Interviewer: The target is a protein adenylyltransferase, possibly a single domain of it: MIYTLDEIKEKTIPIAIKYGVSSMSLFGSYARGEATDESDVDLLINKGEIKGLIDFVDFIHDLEQSLKCNVDVVTTSSHNKKFLEKICKDEVLIYGR

The starting design is an 84-residue minibinder: SDEWIDEVIDRAIEEGSDETKRAILDAFDSIDVDALYDSGSSKDVPIEALLEAAGLEEDDEERLDRLFRAFVKEGIRRFRAALQ

Predicted starting complex, target first:
């Protein structure tokens, strides 16, 4: 099943609010309109109130349970600046400012 | 997926004391989430603790990276469930 942008928002925004995430964007195949049935949902977040790795993995788990597919999450403060530059070219903001 | 990864996690849960499991979780929780995709040694200490609890050794970087990713994706949840 391939989600629409609205379906992704419906399933993920309540979880972002639950964990205190400040902003959330799509990137990757979903953001480029190239998603397939096999595609992961790739999210870029400002982690906000998420403080440690355990909260971070709980957030990812809740997203995967809601979407019924693999979810990859990258933070806006990631140390991998080249990777961030790549994904920011195609990002689509779905939640936050 | 990788039977070896499953064996490491299973043995660490079965062999580790609650104190050891909590120490492993604390070590993983101290990893900077902003550095998860960085190459480097910041992940070595938590992985070494996991392997030690499982009674196993591994020095192949690709296998260690796969173990790290699997523990982040599933192992933390399994460890917390075992401690309830």
């Amino acid at each position: 099943m391939i989600y629409t942008l609205d379906e992704i928002k419906e399933k993920t925004i309540p979880i972002a609010i639950k964990y205190g995430v400040s902003s959330m964007s799509l990137f990757g195949s979903y953001a480029r309109g190239e998603a397939t049935d096999e595609s992961d949902v790739d999210l870029l977040i400002n982690k906000g109130e998420i403080k440690g790795l355990i909260d971070f993995v709980d957030f990812i788990h809740d997203l995967e349970q809601s979407l019924k597919c693999n979810v990859d999450v990258v933070t806006t403060s990631s140390h991998n600046k080249k990777f961030l530059e790549k994904i920011c070219k195609d990002e689509v903001l779905i939640y936050g400012r | 997926s990788d039977e070896w990864i499953d064996e490491v996690i299973d043995r660490a849960i079965e062999e580790g004391s609650d104190e050891t499991k909590r120490a492993i979780l604390d070590a993983f929780d101290s990893i900077d989430v902003d550095a998860l995709y960085d190459s480097g040694s910041s992940k070595d200490v938590p992985i070494e603790a996991l392997l030690e609890a499982a009674g196993l050794e591994e020095d192949d970087e690709e296998r260690l990276d796969r173990l790290f990713r699997a523990f982040v994706k599933e192992g933390i949840r399994r460890f917390r469930a075992a401690l309830q």

Where do they meet?

Designer: The binder lies against a target helix bearing hydrophobic L53, I54, F56 and V57, and makes polar contacts nearby with target K47, T75 and S77. All structures and binding outcomes here are computed, not measured.

Interviewer: Binder I31 and L36 touch target L53, L36 also meets target F56, and binder R77 rests on target H61. Is predicted binding lower or higher after I31→V + L36→H + R77→H?

Designer: Lower. V31 and H77 only graze their partners, and H36 has no stable contact. Thinner hydrophobic coverage probably hurts, though no single mutation can be blamed.

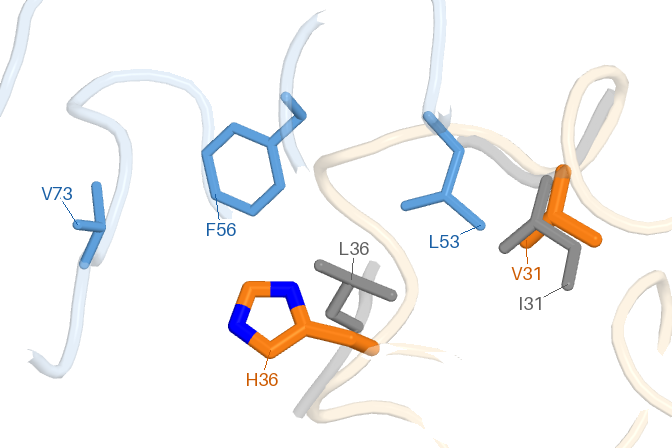
L36→H and I31→V beside target L53, F56 and V73, with old side chains gray, new ones orange and target residues blue. The close-ups each come from a single predicted structure, whose polar contacts are dashed; the description keeps to bonds found in a majority of the models.

Interviewer: Binder D34 forms a salt bridge with target K47 and hydrogen bonds with target T75 and S77. Would binding suffer with D34→R?

Designer: Yes, severely, in the prediction. No reliable bound arrangement emerges. A long, positive side chain likely cannot replace a short acid beside a lysine.

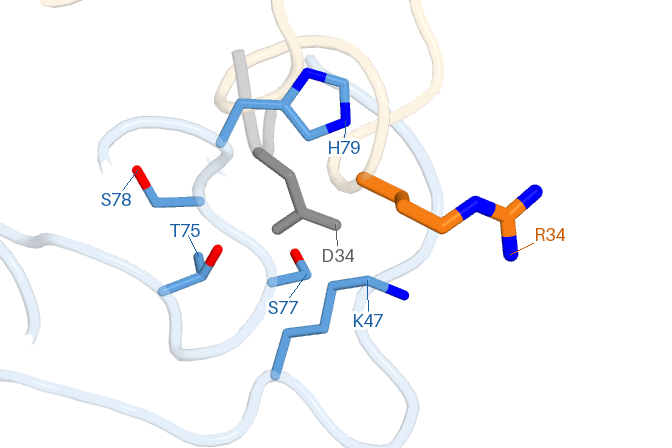
D34→R with target K47, T75 and S77.

Interviewer: Binder V72 only brushes target L53 and V57, while R77 meets target H61. Is V72→L + R77→F predicted to be an improvement?

Designer: Yes, and it becomes the parent, the design that further mutations build on. L72 packs against both residues, and F77 covers target V57 and H61. The added hydrophobic contact seems to outweigh binder F28 leaving target L53.

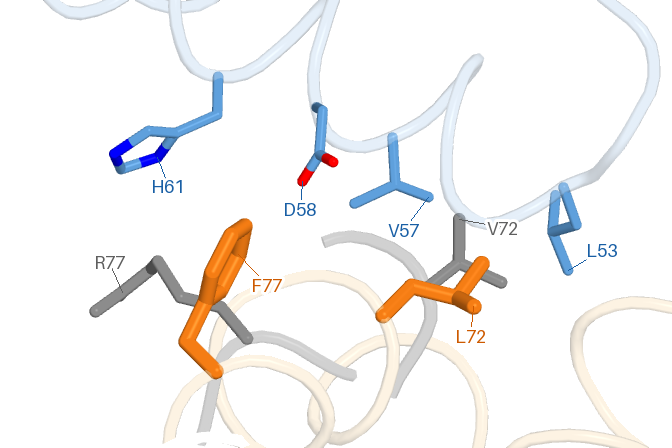
V72→L and R77→F with target L53, V57 and H61.

Interviewer: Binder L36 sits against target L53 and F56. Is predicted binding lower or higher after L36→Y?

Designer: Lower, so the parent stays. Y36 keeps L53 but loses F56, and binder V33 loses target L53, although binder D32 gains a salt bridge to target K47. The larger ring may fit poorly among these neighbors.

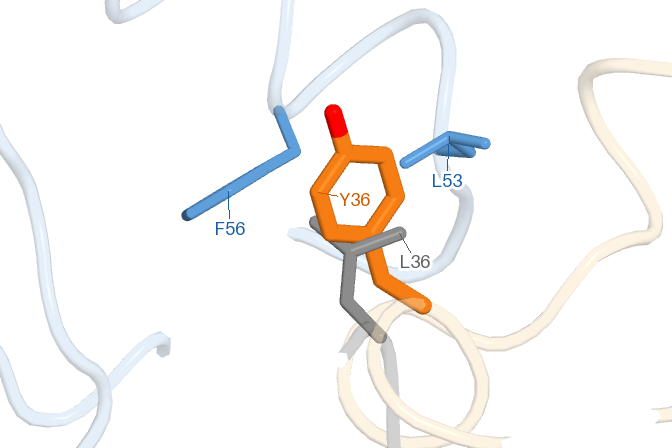
L36→Y with target L53 and F56.

Interviewer: Binder I31 and L72 both contact target L53, and L72 also reaches target V57. Would binding suffer with I31→K + L72→V?

Designer: Yes, predicted binding falls sharply, with no dependable placement. Shortening L72 presumably gives up packing, while lysine brings charge to a greasy patch.

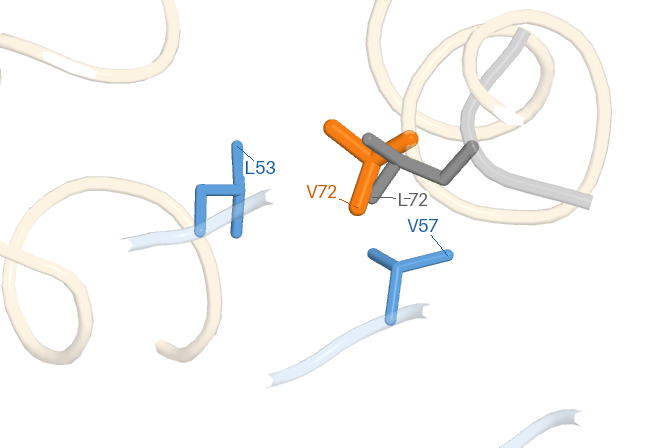
L72→V with target L53 and V57.

Interviewer: Binder A35 grazes target H79. Is A35→G expected to improve on the parent?

Designer: No, it is roughly equal and is not kept. G35 grazes H79 too, suggesting that the methyl group contributes little.

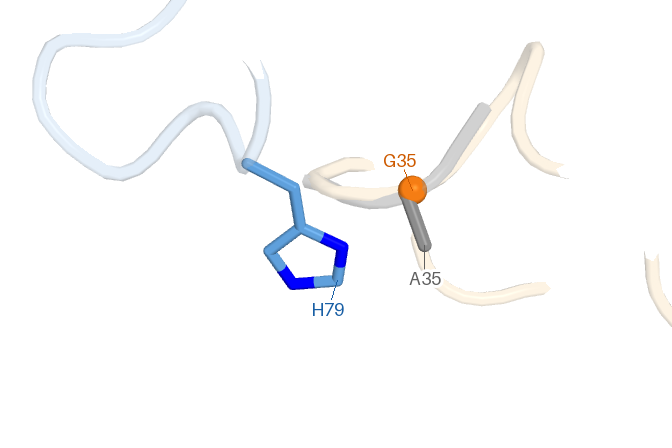
A35→G with target H79.

Interviewer: Binder L36 contacts target L53 and F56, while the binder's own L56, in a loop, has no lasting target contact. Is modelled binding lower or higher after L36→Y + L56→V?

Designer: Lower. Y36 keeps both partners and V56 stays uninvolved, but target L53 loses its packing with binder V33 and its backbone bond to binder D29. Tyrosine may be unsettling its neighbors.

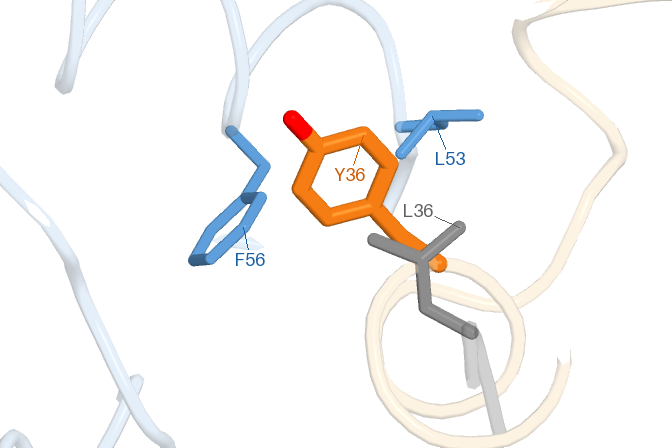
L36→Y beside target L53 and F56.

Interviewer: Binder I31, in a loop, touches target L53. V33, in helix 3, touches target L53 and F56, and S41 has no stable partner. Would binding suffer with I31→L + V33→P + S41→E?

Designer: No, predicted binding actually improves, making this the parent. L31 packs against target L53 and hydrogen-bonds to it, backbone to backbone. P33 nestles against target K47, K51, G52 and F56, while binder L36 lets go of target L53. E41 stays uninvolved. Proline may stiffen the helix entrance in a useful shape, but the individual effects cannot be separated.

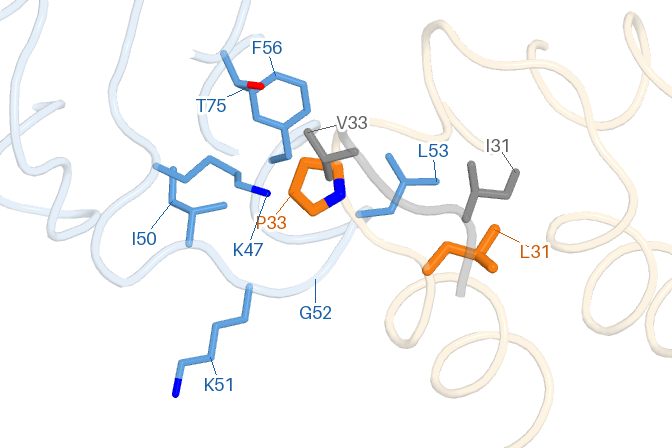
I31→L and V33→P with target K47, K51, G52, L53 and F56.

Interviewer: Binder P33 occupies that niche, and F68 in helix 5 leans on target L53. Is P33→L + F68→V a predicted improvement?

Designer: No, a large step backward. L33 meets target L53 and F56 but leaves the target's loop, V68 loses contact, and binder D29 loses its backbone bond to L53. Both local shape and packing probably suffer.

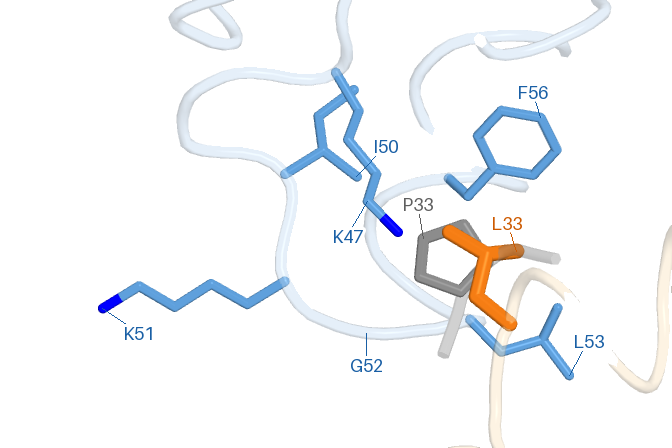
P33→L with target K47, G52, L53 and F56.

Interviewer: In binder helix 2, F28 touches target I54, and D29 hydrogen-bonds to the backbone of target L53, I54 and D55. P33 still meets the target's loop. Is predicted binding lower or higher after F28→L + D29→L + P33→Q?

Designer: Far lower, with no trustworthy complex. D29 appears to cap the target helix, accepting bonds from its exposed backbone amides. Leucine's side chain cannot do that, though the other mutations may contribute.

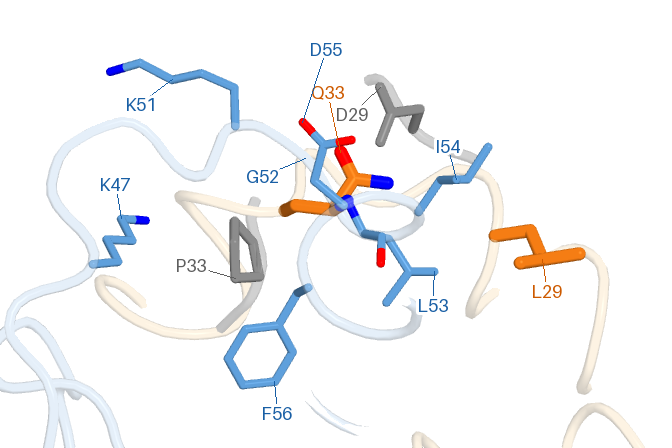
D29→L and P33→Q with target G52, L53, I54 and D55.

Interviewer: Binder F28 and L31 contact target I54 and L53 respectively, and D32 pairs with target K47. Would binding suffer with F28→D + L31→F + D32→N?

Designer: Yes, heavily, by prediction, and the binder's placement becomes uncertain. Charge beside I54, crowding at L53 and a lost salt bridge are all plausible causes.

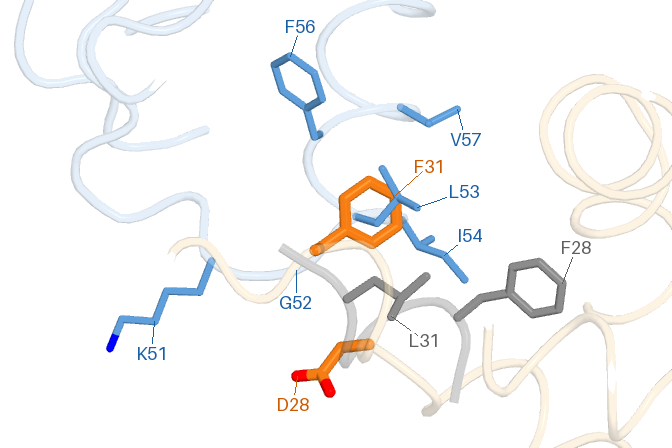
F28→D and L31→F, with the mutant laid onto the parent's pose, near target L53, I54 and F56.

Interviewer: In this parent, binder L36 packs only against target F56. Is L36→Y predicted to be an improvement here?

Designer: Yes, and it becomes the parent. Y36 spans target L53, F56, V57 and I60, and binder I76 gains contact with target V57. The same mutation hurts before I31→L + V33→P + S41→E, so the reshaped stretch at 31 and 33 probably lets the ring settle.

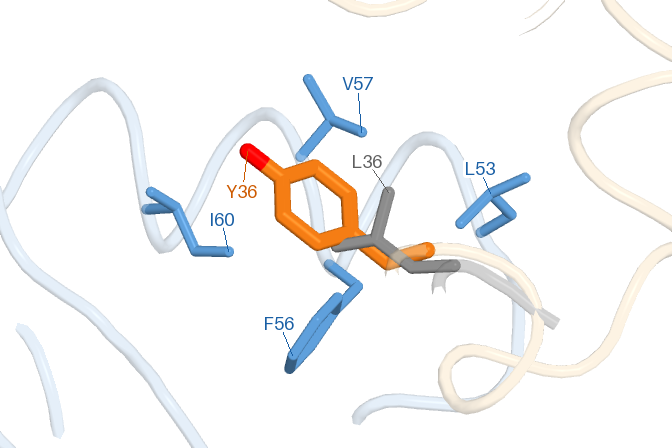
L36→Y with target L53, F56, V57 and I60.

Interviewer: Binder D29 bonds to the start of the target helix, and A35 now brushes target L53. Is computed binding lower or higher after D29→L + A35→V?

Designer: Much lower, without a convincing bound structure. Losing the cap is again the likely cause, although valine also suits helices less well than alanine.

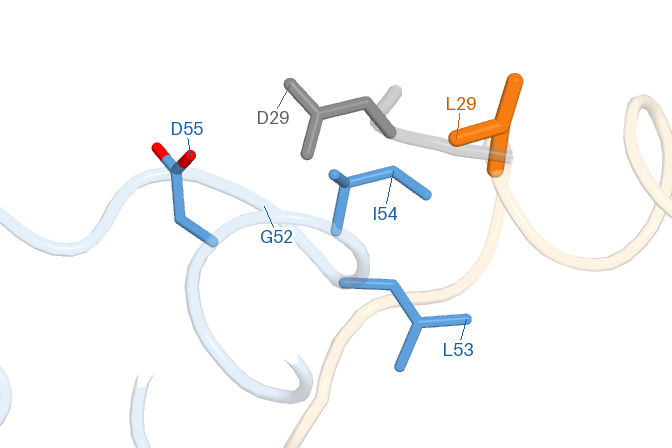
D29→L with target G52, L53, I54 and D55.

Interviewer: Binder L25 touches target I54, and D32 pairs with target K47. Y37 lies against target F56 and V73, hydrogen-bonding to the latter's backbone. Would binding suffer with L25→V + D32→Q + Y37→I?

Designer: Yes, the predicted loss is large. V25 hardly reaches I54, Q32 makes only glancing contacts, and I37 retains just F56. Losing reach, charge and a hydroxyl together probably loosens several anchors.

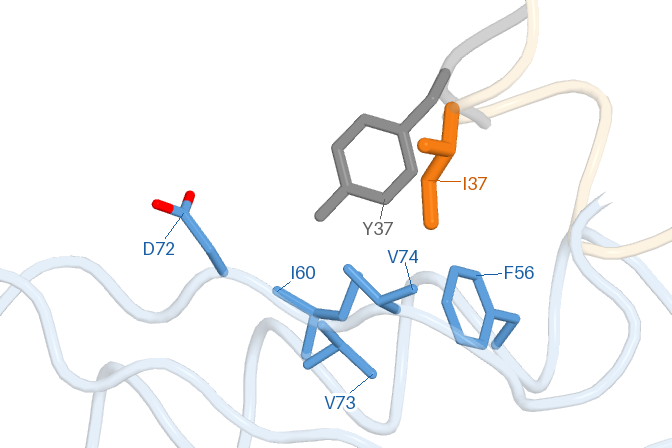
Y37→I with target F56, I60 and V73.

Interviewer: Binder F28 rests on target I54. Is F28→E alone expected to beat the parent?

Designer: No, it is a big step backward. E28 still touches I54, but binder D29 loses its hydrogen bonds to target L53. An acid on this hydrophobic spot may dislodge the neighboring cap.

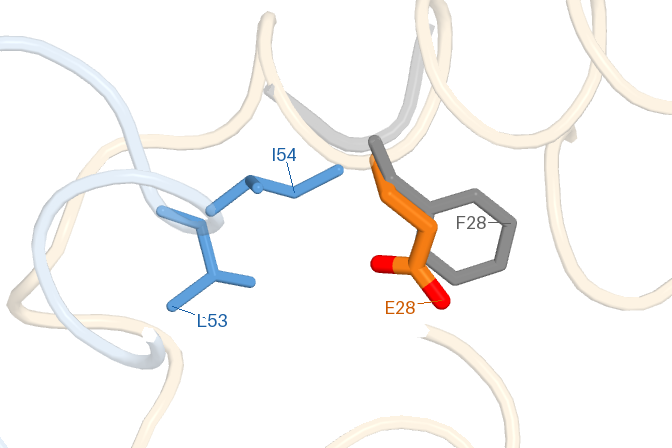
F28→E with target L53 and I54.

Interviewer: Binder D6, in helix 1, has no consistent target contact. Is predicted binding lower or higher after D6→E?

Designer: Neither; it is essentially the same, and the parent stays. E6 keeps the charge and also lacks a partner, which likely explains it.

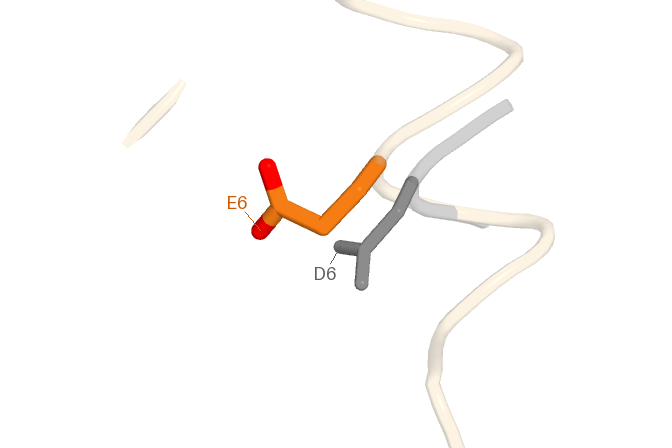
D6→E, with no target residue near enough to show.

Interviewer: Binder D29 caps the target helix, and Y36 covers its hydrophobic face. Would binding suffer with D29→V + Y36→N?

Designer: Yes, predicted binding drops steeply, and no clear pose remains. Valine's side chain cannot accept hydrogen bonds, and asparagine is small and polar, so either could be responsible.

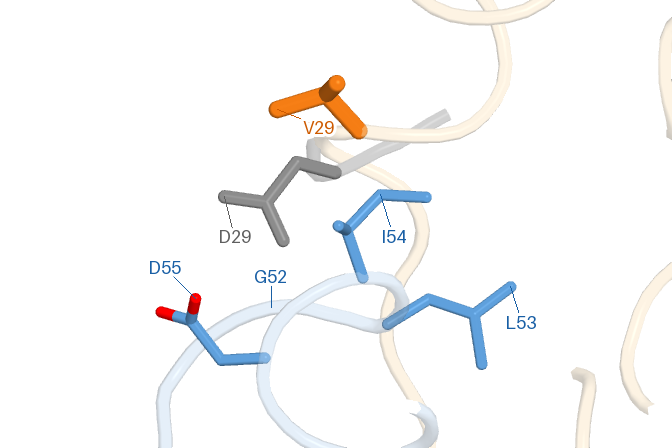
D29→V with target G52, L53, I54 and D55.

Interviewer: Which design comes out best?

Designer: The one carrying I31→L + V33→P + L36→Y + S41→E + V72→L + R77→F, predicted to bind far better than the start, with a confidently modelled interface: SDEWIDEVIDRAIEEGSDETKRAILDAFDSLDPDAYYDSGESKDVPIEALLEAAGLEEDDEERLDRLFRAFLKEGIFRFRAALQ

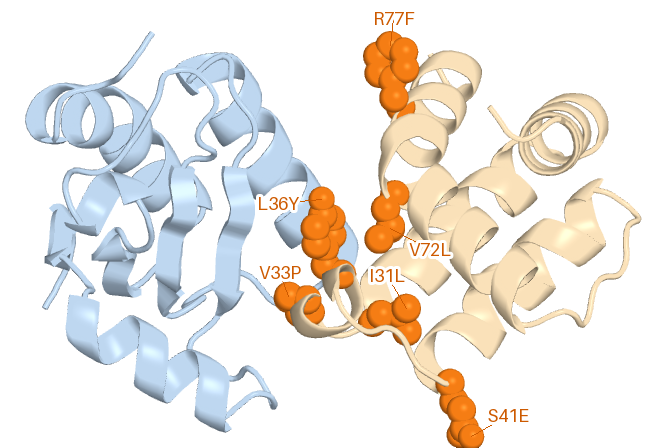
The final complex, with the target pale blue, the binder pale orange and side chains that differ from the start as orange spheres.

Interviewer: What does this target want from a binder?

Designer: The predictions favor broad hydrophobic coverage of its helix: binder L25 and F28 on target I54, binder L31, F68 and L72 on target L53, and binder L72 and I76 on target V57. Binder P33 fits the adjoining loop, and tyrosine at 36 helps only in the background containing L31 and P33.

Around that patch, they favor polar anchors: binder D29 capping the helix, D32 pairing with target K47, D34 bonding to target T75 and S77, Y37 reaching the backbone of target V73, and R80 pairing with target D58.

They argue directly against glutamate at binder position 28 and arginine at 34. Combined mutants also warn against hydrophobic replacements at 29, lysine at 31, giving up proline at 33, and smaller polar side chains at 36.